# Variants of a minibinder against a HAD-IA family hydrolase

The target is a HAD-IA family hydrolase from Pseudomonadota.

Target sequence: MNEAVRRWGGRFGKRERKQVSHDELSRRPGQRQHRCRALLFDMDGTLVQSGGNVEDIWRAWCERVGVSAQAVLSICHGMRSHEVLQRVAPQLDPEPELLWLETMELRHMEGVAEVAGAGALLHGLAGLPWALVTSASTAVARRRMALCGLPMPEVLVSSDHVRHGKPDPEPYLRAAQLLGVPAADCLAFEDAEAGIASALVAGCAVIRLGAADPAPDARLLAQLPDWRHTGAARAEGGAAPLLFRY

Starting binder sequence: MAATEKFISKSKSYFSNGEYDELVKYLEKFPLDDLIEAHDLVVGQIENPNVIEFVEDYLERRAQ

Computed backbone of the complex, before any changes:
Amino acid sequence: MNEAVRRWGGRFGKRERKQVSHDELSRRPGQRQHRCRALLFDMDGTLVQSGGNVEDIWRAWCERVGVSAQAVLSICHGMRSHEVLQRVAPQLDPEPELLWLETMELRHMEGVAEVAGAGALLHGLAGLPWALVTSASTAVARRRMALCGLPMPEVLVSSDHVRHGKPDPEPYLRAAQLLGVPAADCLAFEDAEAGIASALVAGCAVIRLGAADPAPDARLLAQLPDWRHTGAARAEGGAAPLLFRY
Amino acid sequence: MAATEKFISKSKSYFSNGEYDELVKYLEKFPLDDLIEAHDLVVGQIENPNVIEFVEDYLERRAQ
Repeated sequence: MNEAVRRWGGRFGKRERKQVSHDELSRRPGQRQHRCRALLFDMDGTLVQSGGNVEDIWRAWCERVGVSAQAVLSICHGMRSHEVLQRVAPQLDPEPELLWLETMELRHMEGVAEVAGAGALLHGLAGLPWALVTSASTAVARRRMALCGLPMPEVLVSSDHVRHGKPDPEPYLRAAQLLGVPAADCLAFEDAEAGIASALVAGCAVIRLGAADPAPDARLLAQLPDWRHTGAARAEGGAAPLLFRY
Repeated sequence: MAATEKFISKSKSYFSNGEYDELVKYLEKFPLDDLIEAHDLVVGQIENPNVIEFVEDYLERRAQ
């Protein structure tokens, strides 16, 4: 490498200031933005802090049926109960187990709380295209969202609405279809690997929620600890009607 | 369909079709304590008092 390239690098700072795009100048300092046609939100771990609650219920189930808690807890986050049962206890009739699990999920709300800033974000989305995409049942999703004071979107894709749950792309493809937009034009929000894989395979851009100091992940648009300082609004003059700021 | 919604729907359907033996066979699939907890949770959604009475009578007999 020669000296001319290194000297040119010093002037890149001035060139970057001269070449700063209109989009960069219109952004608030330090804030990134993404254009999309719809926002697709996971619930548990993303909008609602529920990981301890989810794990407590599975531990109780493991004790009742004699299955290793470690085997379940290593995979349960982001997955439907049916898929977890299929993996860890294929010998059991799933119908009684699913009834027990959902009954416990509806009764047991200890530790369920809003992820910081989720309420402010979602209330600001009134009239904008967004969906909830969750491995929880419809009843559980409604109960947890209501407990946290979070609004429900017109489009909900729950465990009840799909043949194959996360990490299969079906939940995110269905949400995009119901919103009338291509999945490639959607921004999805997830906290768990199963959900991230689901959204990525569906073709969504993905932002991960929850980790305070996450390892870099080139698959993702970004990683945020919570929803504070986020927002969305209609974008002016374009076919992509939303601008998500983060 | 959610598991609790299936429980409601099957209870109502078997009863309204006069398939009482089938309803009992369906309920027998579940441990008694699980049925009691699920029924207590969803009884207000069943709405038909005759279905509610049938299931509660079944649970009482099974508990003896």

All structures and outcomes here are computed predictions, and none has been confirmed by experiment.

1. What do Y26E/D34P, in binder helices 2 and 3, do to the starting design? The pair is predicted to be highly deleterious. Originally, Y26 grazes target E95, while D34 forms a salt bridge with target R64 and rests against W100. The variant has no reliable placement on the target. Proline may disturb the helix, or glutamate may repel E95, but their effects cannot be separated.

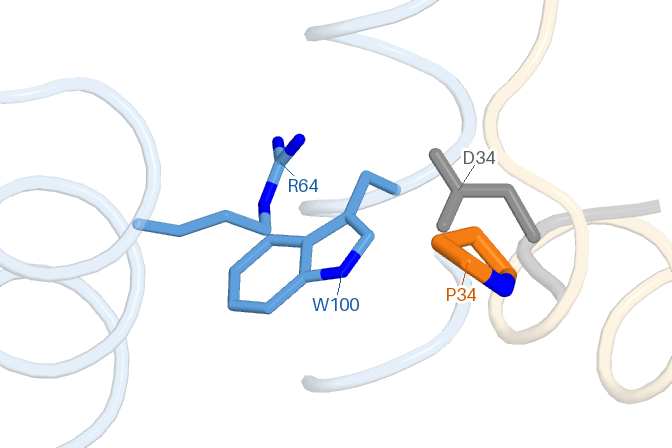
D34P beside target R64 and W100, with the old side chain gray, the new one orange and target residues blue. In every panel, a dashed line is a polar contact in that particular model; the discussion ignores those that don't recur across predictions.

2. How does E37W, in helix 3, fare? It is predicted to be neutral. A backbone hydrogen bond to target R107 gives way to packing against target T103, M104 and R107, and binder Y26 gains a hydrogen bond to target E95. Gains and losses may balance, and the starting design remains the current lead.

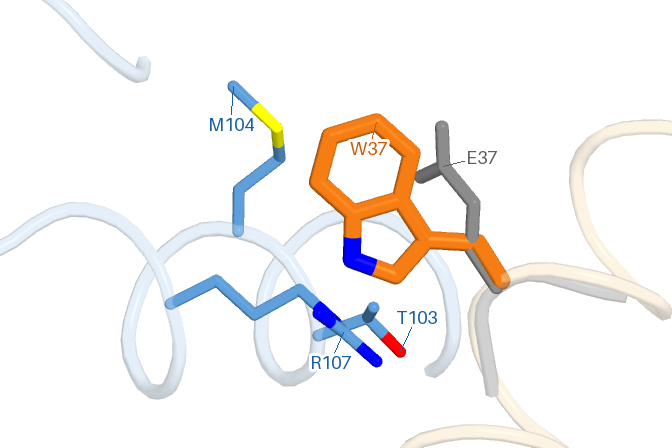
E37W with target T103, M104 and R107.

3. What follows from L41A, further along helix 3? Predicted binding weakens. Leucine lies against target T103 and L106, whereas alanine contacts R107 instead. The longer hydrophobic side chain probably covers this patch of the target helix better.

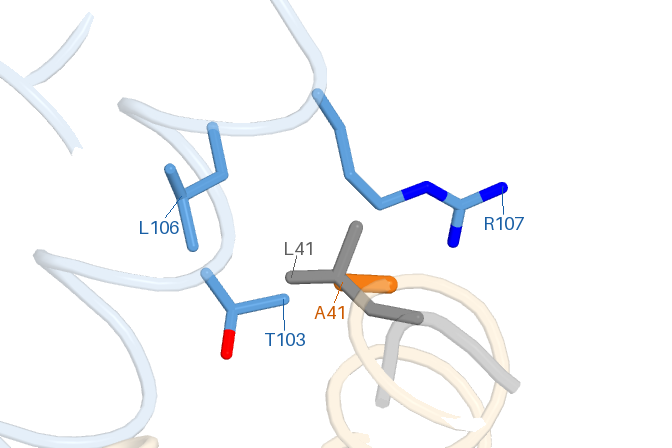
L41A with target T103, L106 and R107.

4. What happens with A2I/D34Q? These mutations are predicted to weaken binding greatly. In the current lead, A2 in the N-terminal loop makes a backbone hydrogen bond to target D160, and D34 pairs with target R64. No dependable complex emerges for the variant, so crowding at position 2 and the lost charge at 34 are only possible causes.

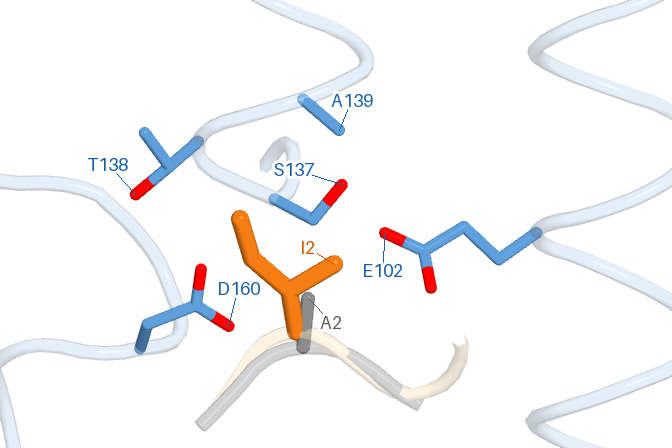
A2I overlaid on the earlier design's pose, with target E102, S137, T138, A139 and D160.

5. What is the effect of A3K, at the start of helix 1? The prediction is strongly deleterious. Alanine nestles against target L98, L99 and E102, with a backbone hydrogen bond to E102. With lysine, the binder's position becomes uncertain, plausibly because a long, charged side chain fits this partly hydrophobic spot poorly.

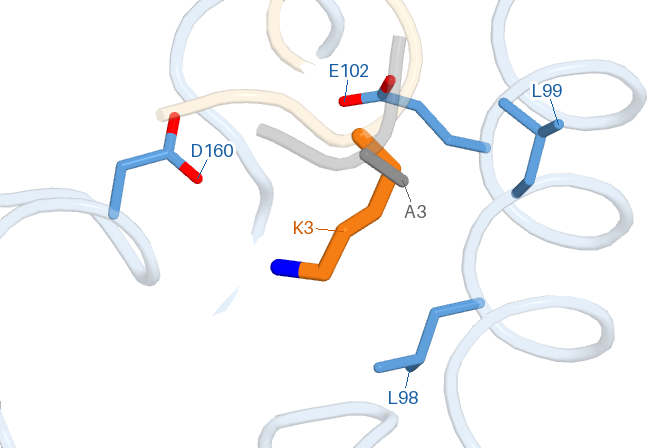
A3K with target L98, L99, E102 and D160.

6. How does A2H/Y26I compare with the current lead? Binding is predicted to be much weaker. The original residues lie by target D160 and E95, respectively, and the variant cannot be placed with confidence. As in trial 4, added bulk at position 2 is a suspect, but the second mutation could also be responsible.

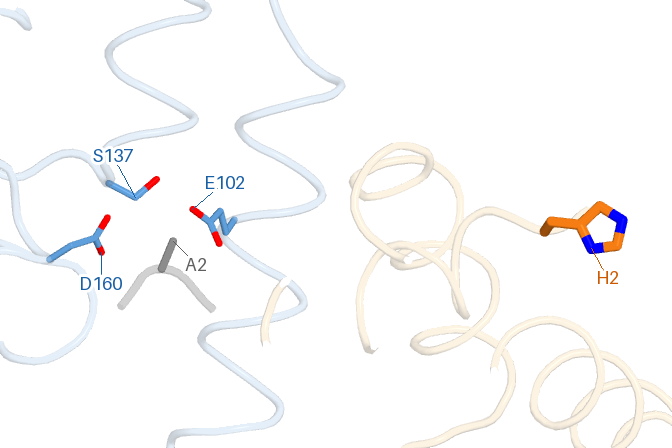
A2H overlaid on the earlier design's pose, with target E102, S137 and D160.

7. What comes of F15Y/V55I, in helices 1 and 4? The pair is predicted to be beneficial, and the variant becomes the current lead. Neither position contacts the target consistently, before or after. Binder Y26 gains a hydrogen bond to target E95, but it also did so in neutral trial 2. A change in the binder's own packing is possible, and neither mutation can be credited alone.

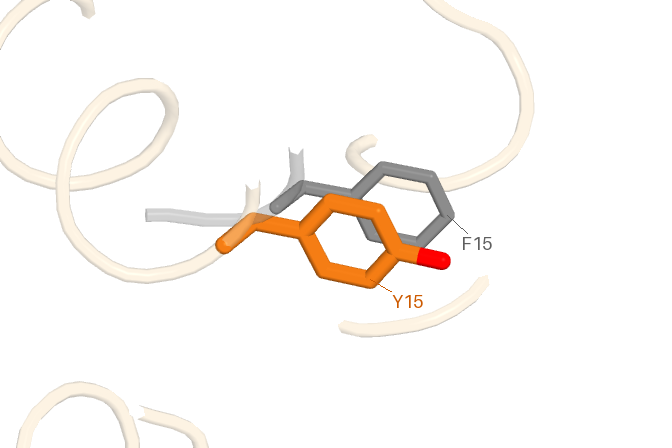
F15Y, with no target residue near enough to draw.

8. Does D34W change anything? Its predicted effect is neutral, so it is not kept. Tryptophan gives up the salt bridge to target R64 but spreads across target R64, P96, E97 and W100, while binder D33 takes over the pairing with R64. Together these may make up for the missing aspartate.

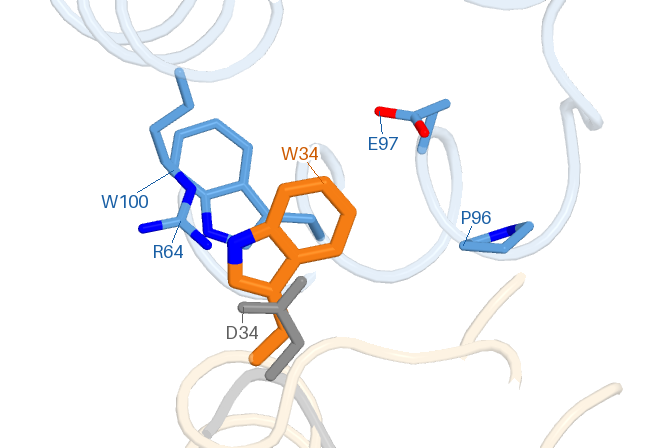
D34W with target R64, P96, E97 and W100.

9. What does A2S do in the N-terminal loop? It is predicted to strengthen binding greatly and joins the current lead. Serine keeps the backbone hydrogen bond to target D160 and adds a hydrogen bond to target E102. Its hydroxyl probably gives that carboxylate a partner while taking up little extra room.

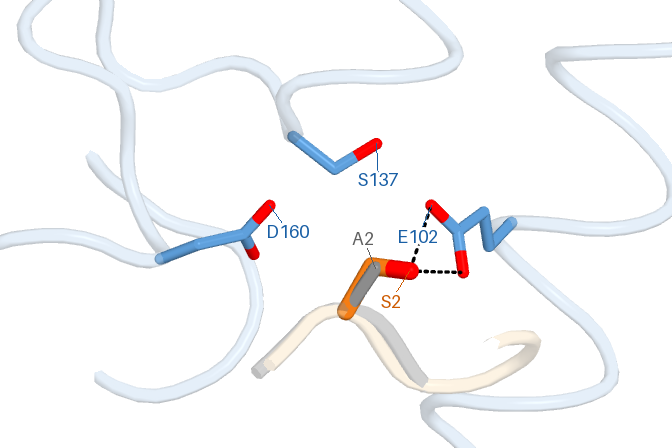
A2S with target E102, S137 and D160.

10. What about K12E, a charge reversal in helix 1? This mutation is predicted to be beneficial and is carried forward. Neither side chain has a lasting contact with the target. Elsewhere, binder L41 gains packing against target R107, and binder A3 loses it against target L99. These shifts do not clearly explain the result.

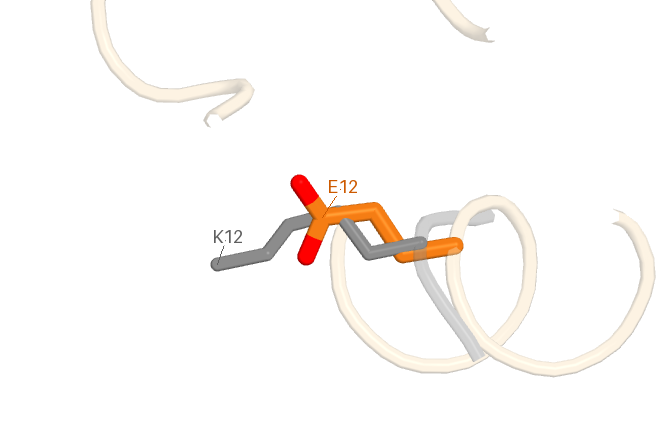
K12E, with no target residue near enough to draw.

11. Where does K29R/E37Q stand? The combination is predicted to be neutral, leaving the current lead unchanged. In helix 2, arginine preserves lysine's salt bridges to target D93 and E95 and adds packing against E95. Glutamine loses the backbone hydrogen bond and salt bridge that E37 makes to target R107 in the current lead. Either both changes matter little or they offset each other.

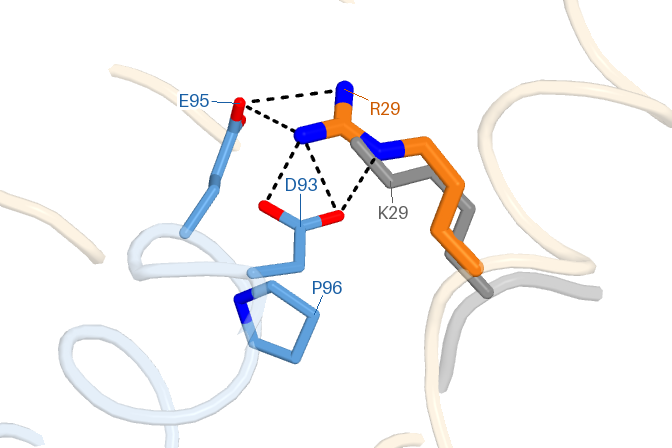
K29R with target D93, E95 and P96.

12. How does D34H turn out? It is predicted to weaken binding. Histidine still rests against target W100 and adds a hydrogen bond to its backbone, but the salt bridge to target R64 disappears. Unlike in trial 8, binder D33 does not step in, which may explain the difference.

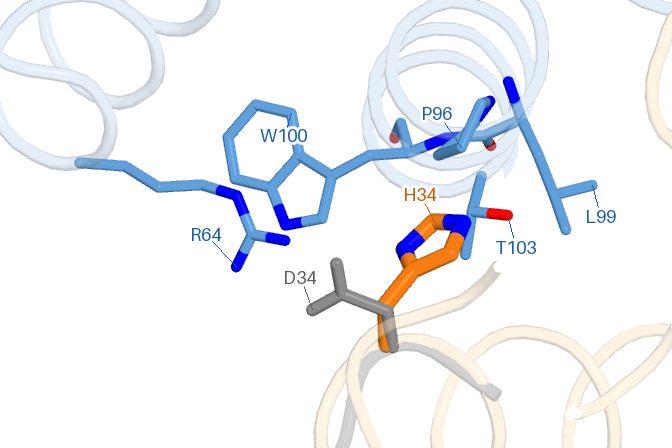
D34H with target R64, P96, L99, W100 and T103.

13. What results from M1Q/K29L? The pair is predicted to be deleterious. Binder residue 1 only brushes target D160 in either form, while leucine at 29 loses the salt bridges to target D93 and E95. Removing the positive charge is the likelier cause, although this trial does not isolate it.

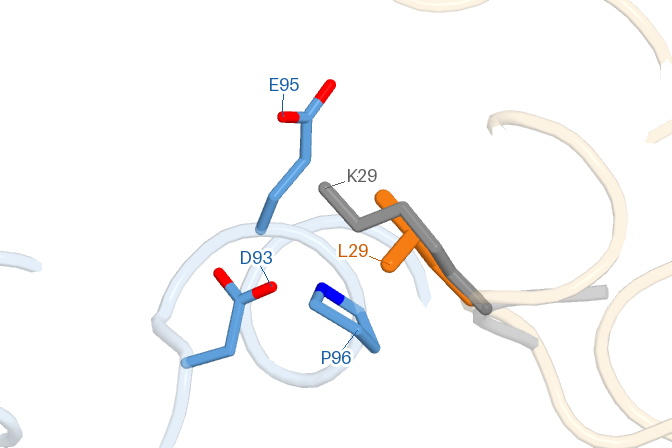
K29L with target D93, E95 and P96.

14. Does T4N, in helix 1, make a difference? Weaker binding is predicted. Asparagine retains threonine's packing and its backbone and side-chain hydrogen bonds with target E102, so the local contacts offer no explanation. Binder A3 regains target L99 while binder L41 loses target R107, perhaps reflecting a small shift in how the binder sits.

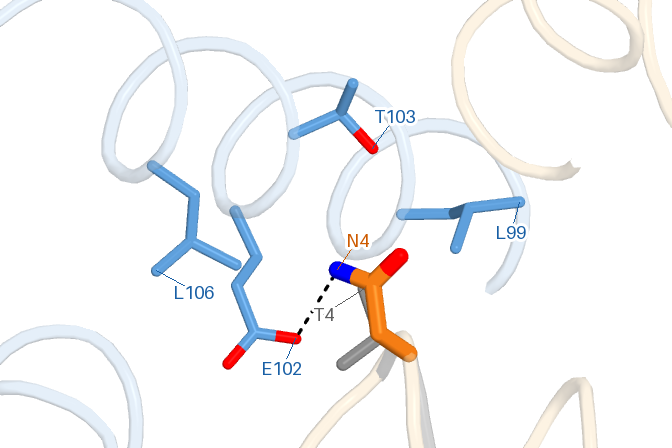
T4N with target L99, E102, T103 and L106.

15. What do F30L/D40P do? They are predicted to be highly deleterious. In the loop before helix 3, leucine keeps phenylalanine's contacts with target P96 and L99 but loses E95. Proline removes a glancing contact with target R107 and may distort helix 3. Binder S2 also loses its hydrogen bond to target E102, and binder A3 and T4 their packing against it. This suggests a wider displacement that either mutation could cause.

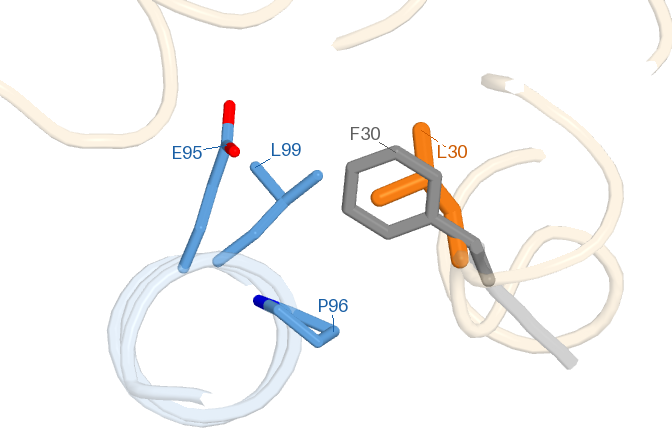
F30L with target E95, P96 and L99.

16. How does S2K fare? A large loss of binding strength is predicted. Lysine lies against target E102 and D160 and keeps the backbone hydrogen bond to D160, but serine's hydrogen bond to E102 is gone and no salt bridge replaces it. Small size and a well-placed hydroxyl seem to matter more here than opposite charge.

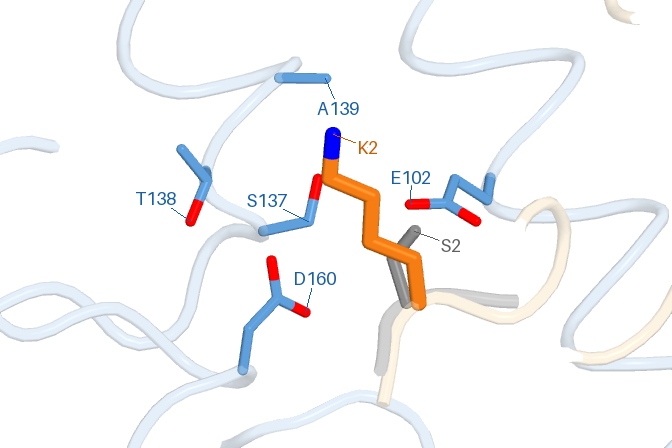
S2K with target E102, S137, T138, A139 and D160.

The best design overall is that of trial 10, which carries A2S/K12E/F15Y/V55I. It is predicted to bind far more strongly than the starting design, with a confidently modelled interface.

Final binder sequence: MSATEKFISKSESYYSNGEYDELVKYLEKFPLDDLIEAHDLVVGQIENPNVIEFIEDYLERRAQ

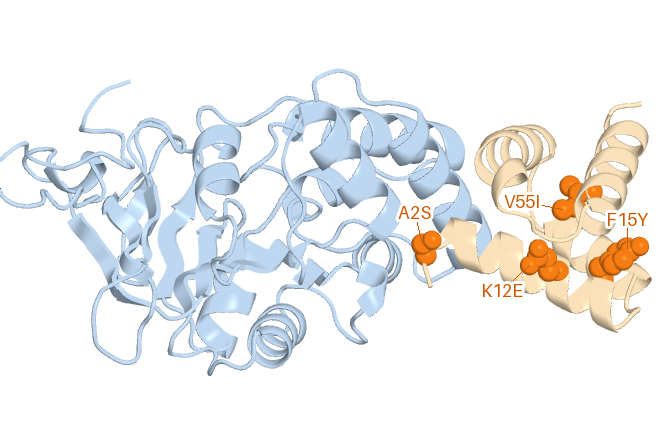
The final complex, with the target pale blue, the binder pale orange and side chains that differ from the start as orange spheres.

Against this target, the predictions favor small residues at the binder's N terminus, gathered around target E102: serine at 2 for its hydrogen bond, alanine at 3, and threonine over asparagine at 4. They favor leucine over alanine at 41, against target T103 and L106, and the best design covers target L99 with hydrophobic F7, F30 and A38. Binder Y26 and a positive residue at 29 appear to suit the acidic patch at target D93 and E95, while target R64 appears to want an acidic partner at binder position 34 or 33. Binder position 37 is more tolerant, and E12 and the Y15/I55 pair are favored without steady target contact.

The predictions argue against lysine at binder position 2 or 3 and histidine at 34. Less certainly, since these came in pairs, they also argue against other bulky residues at 2, replacing Y26 or F30, removing the charge at 29, and proline in helix 3.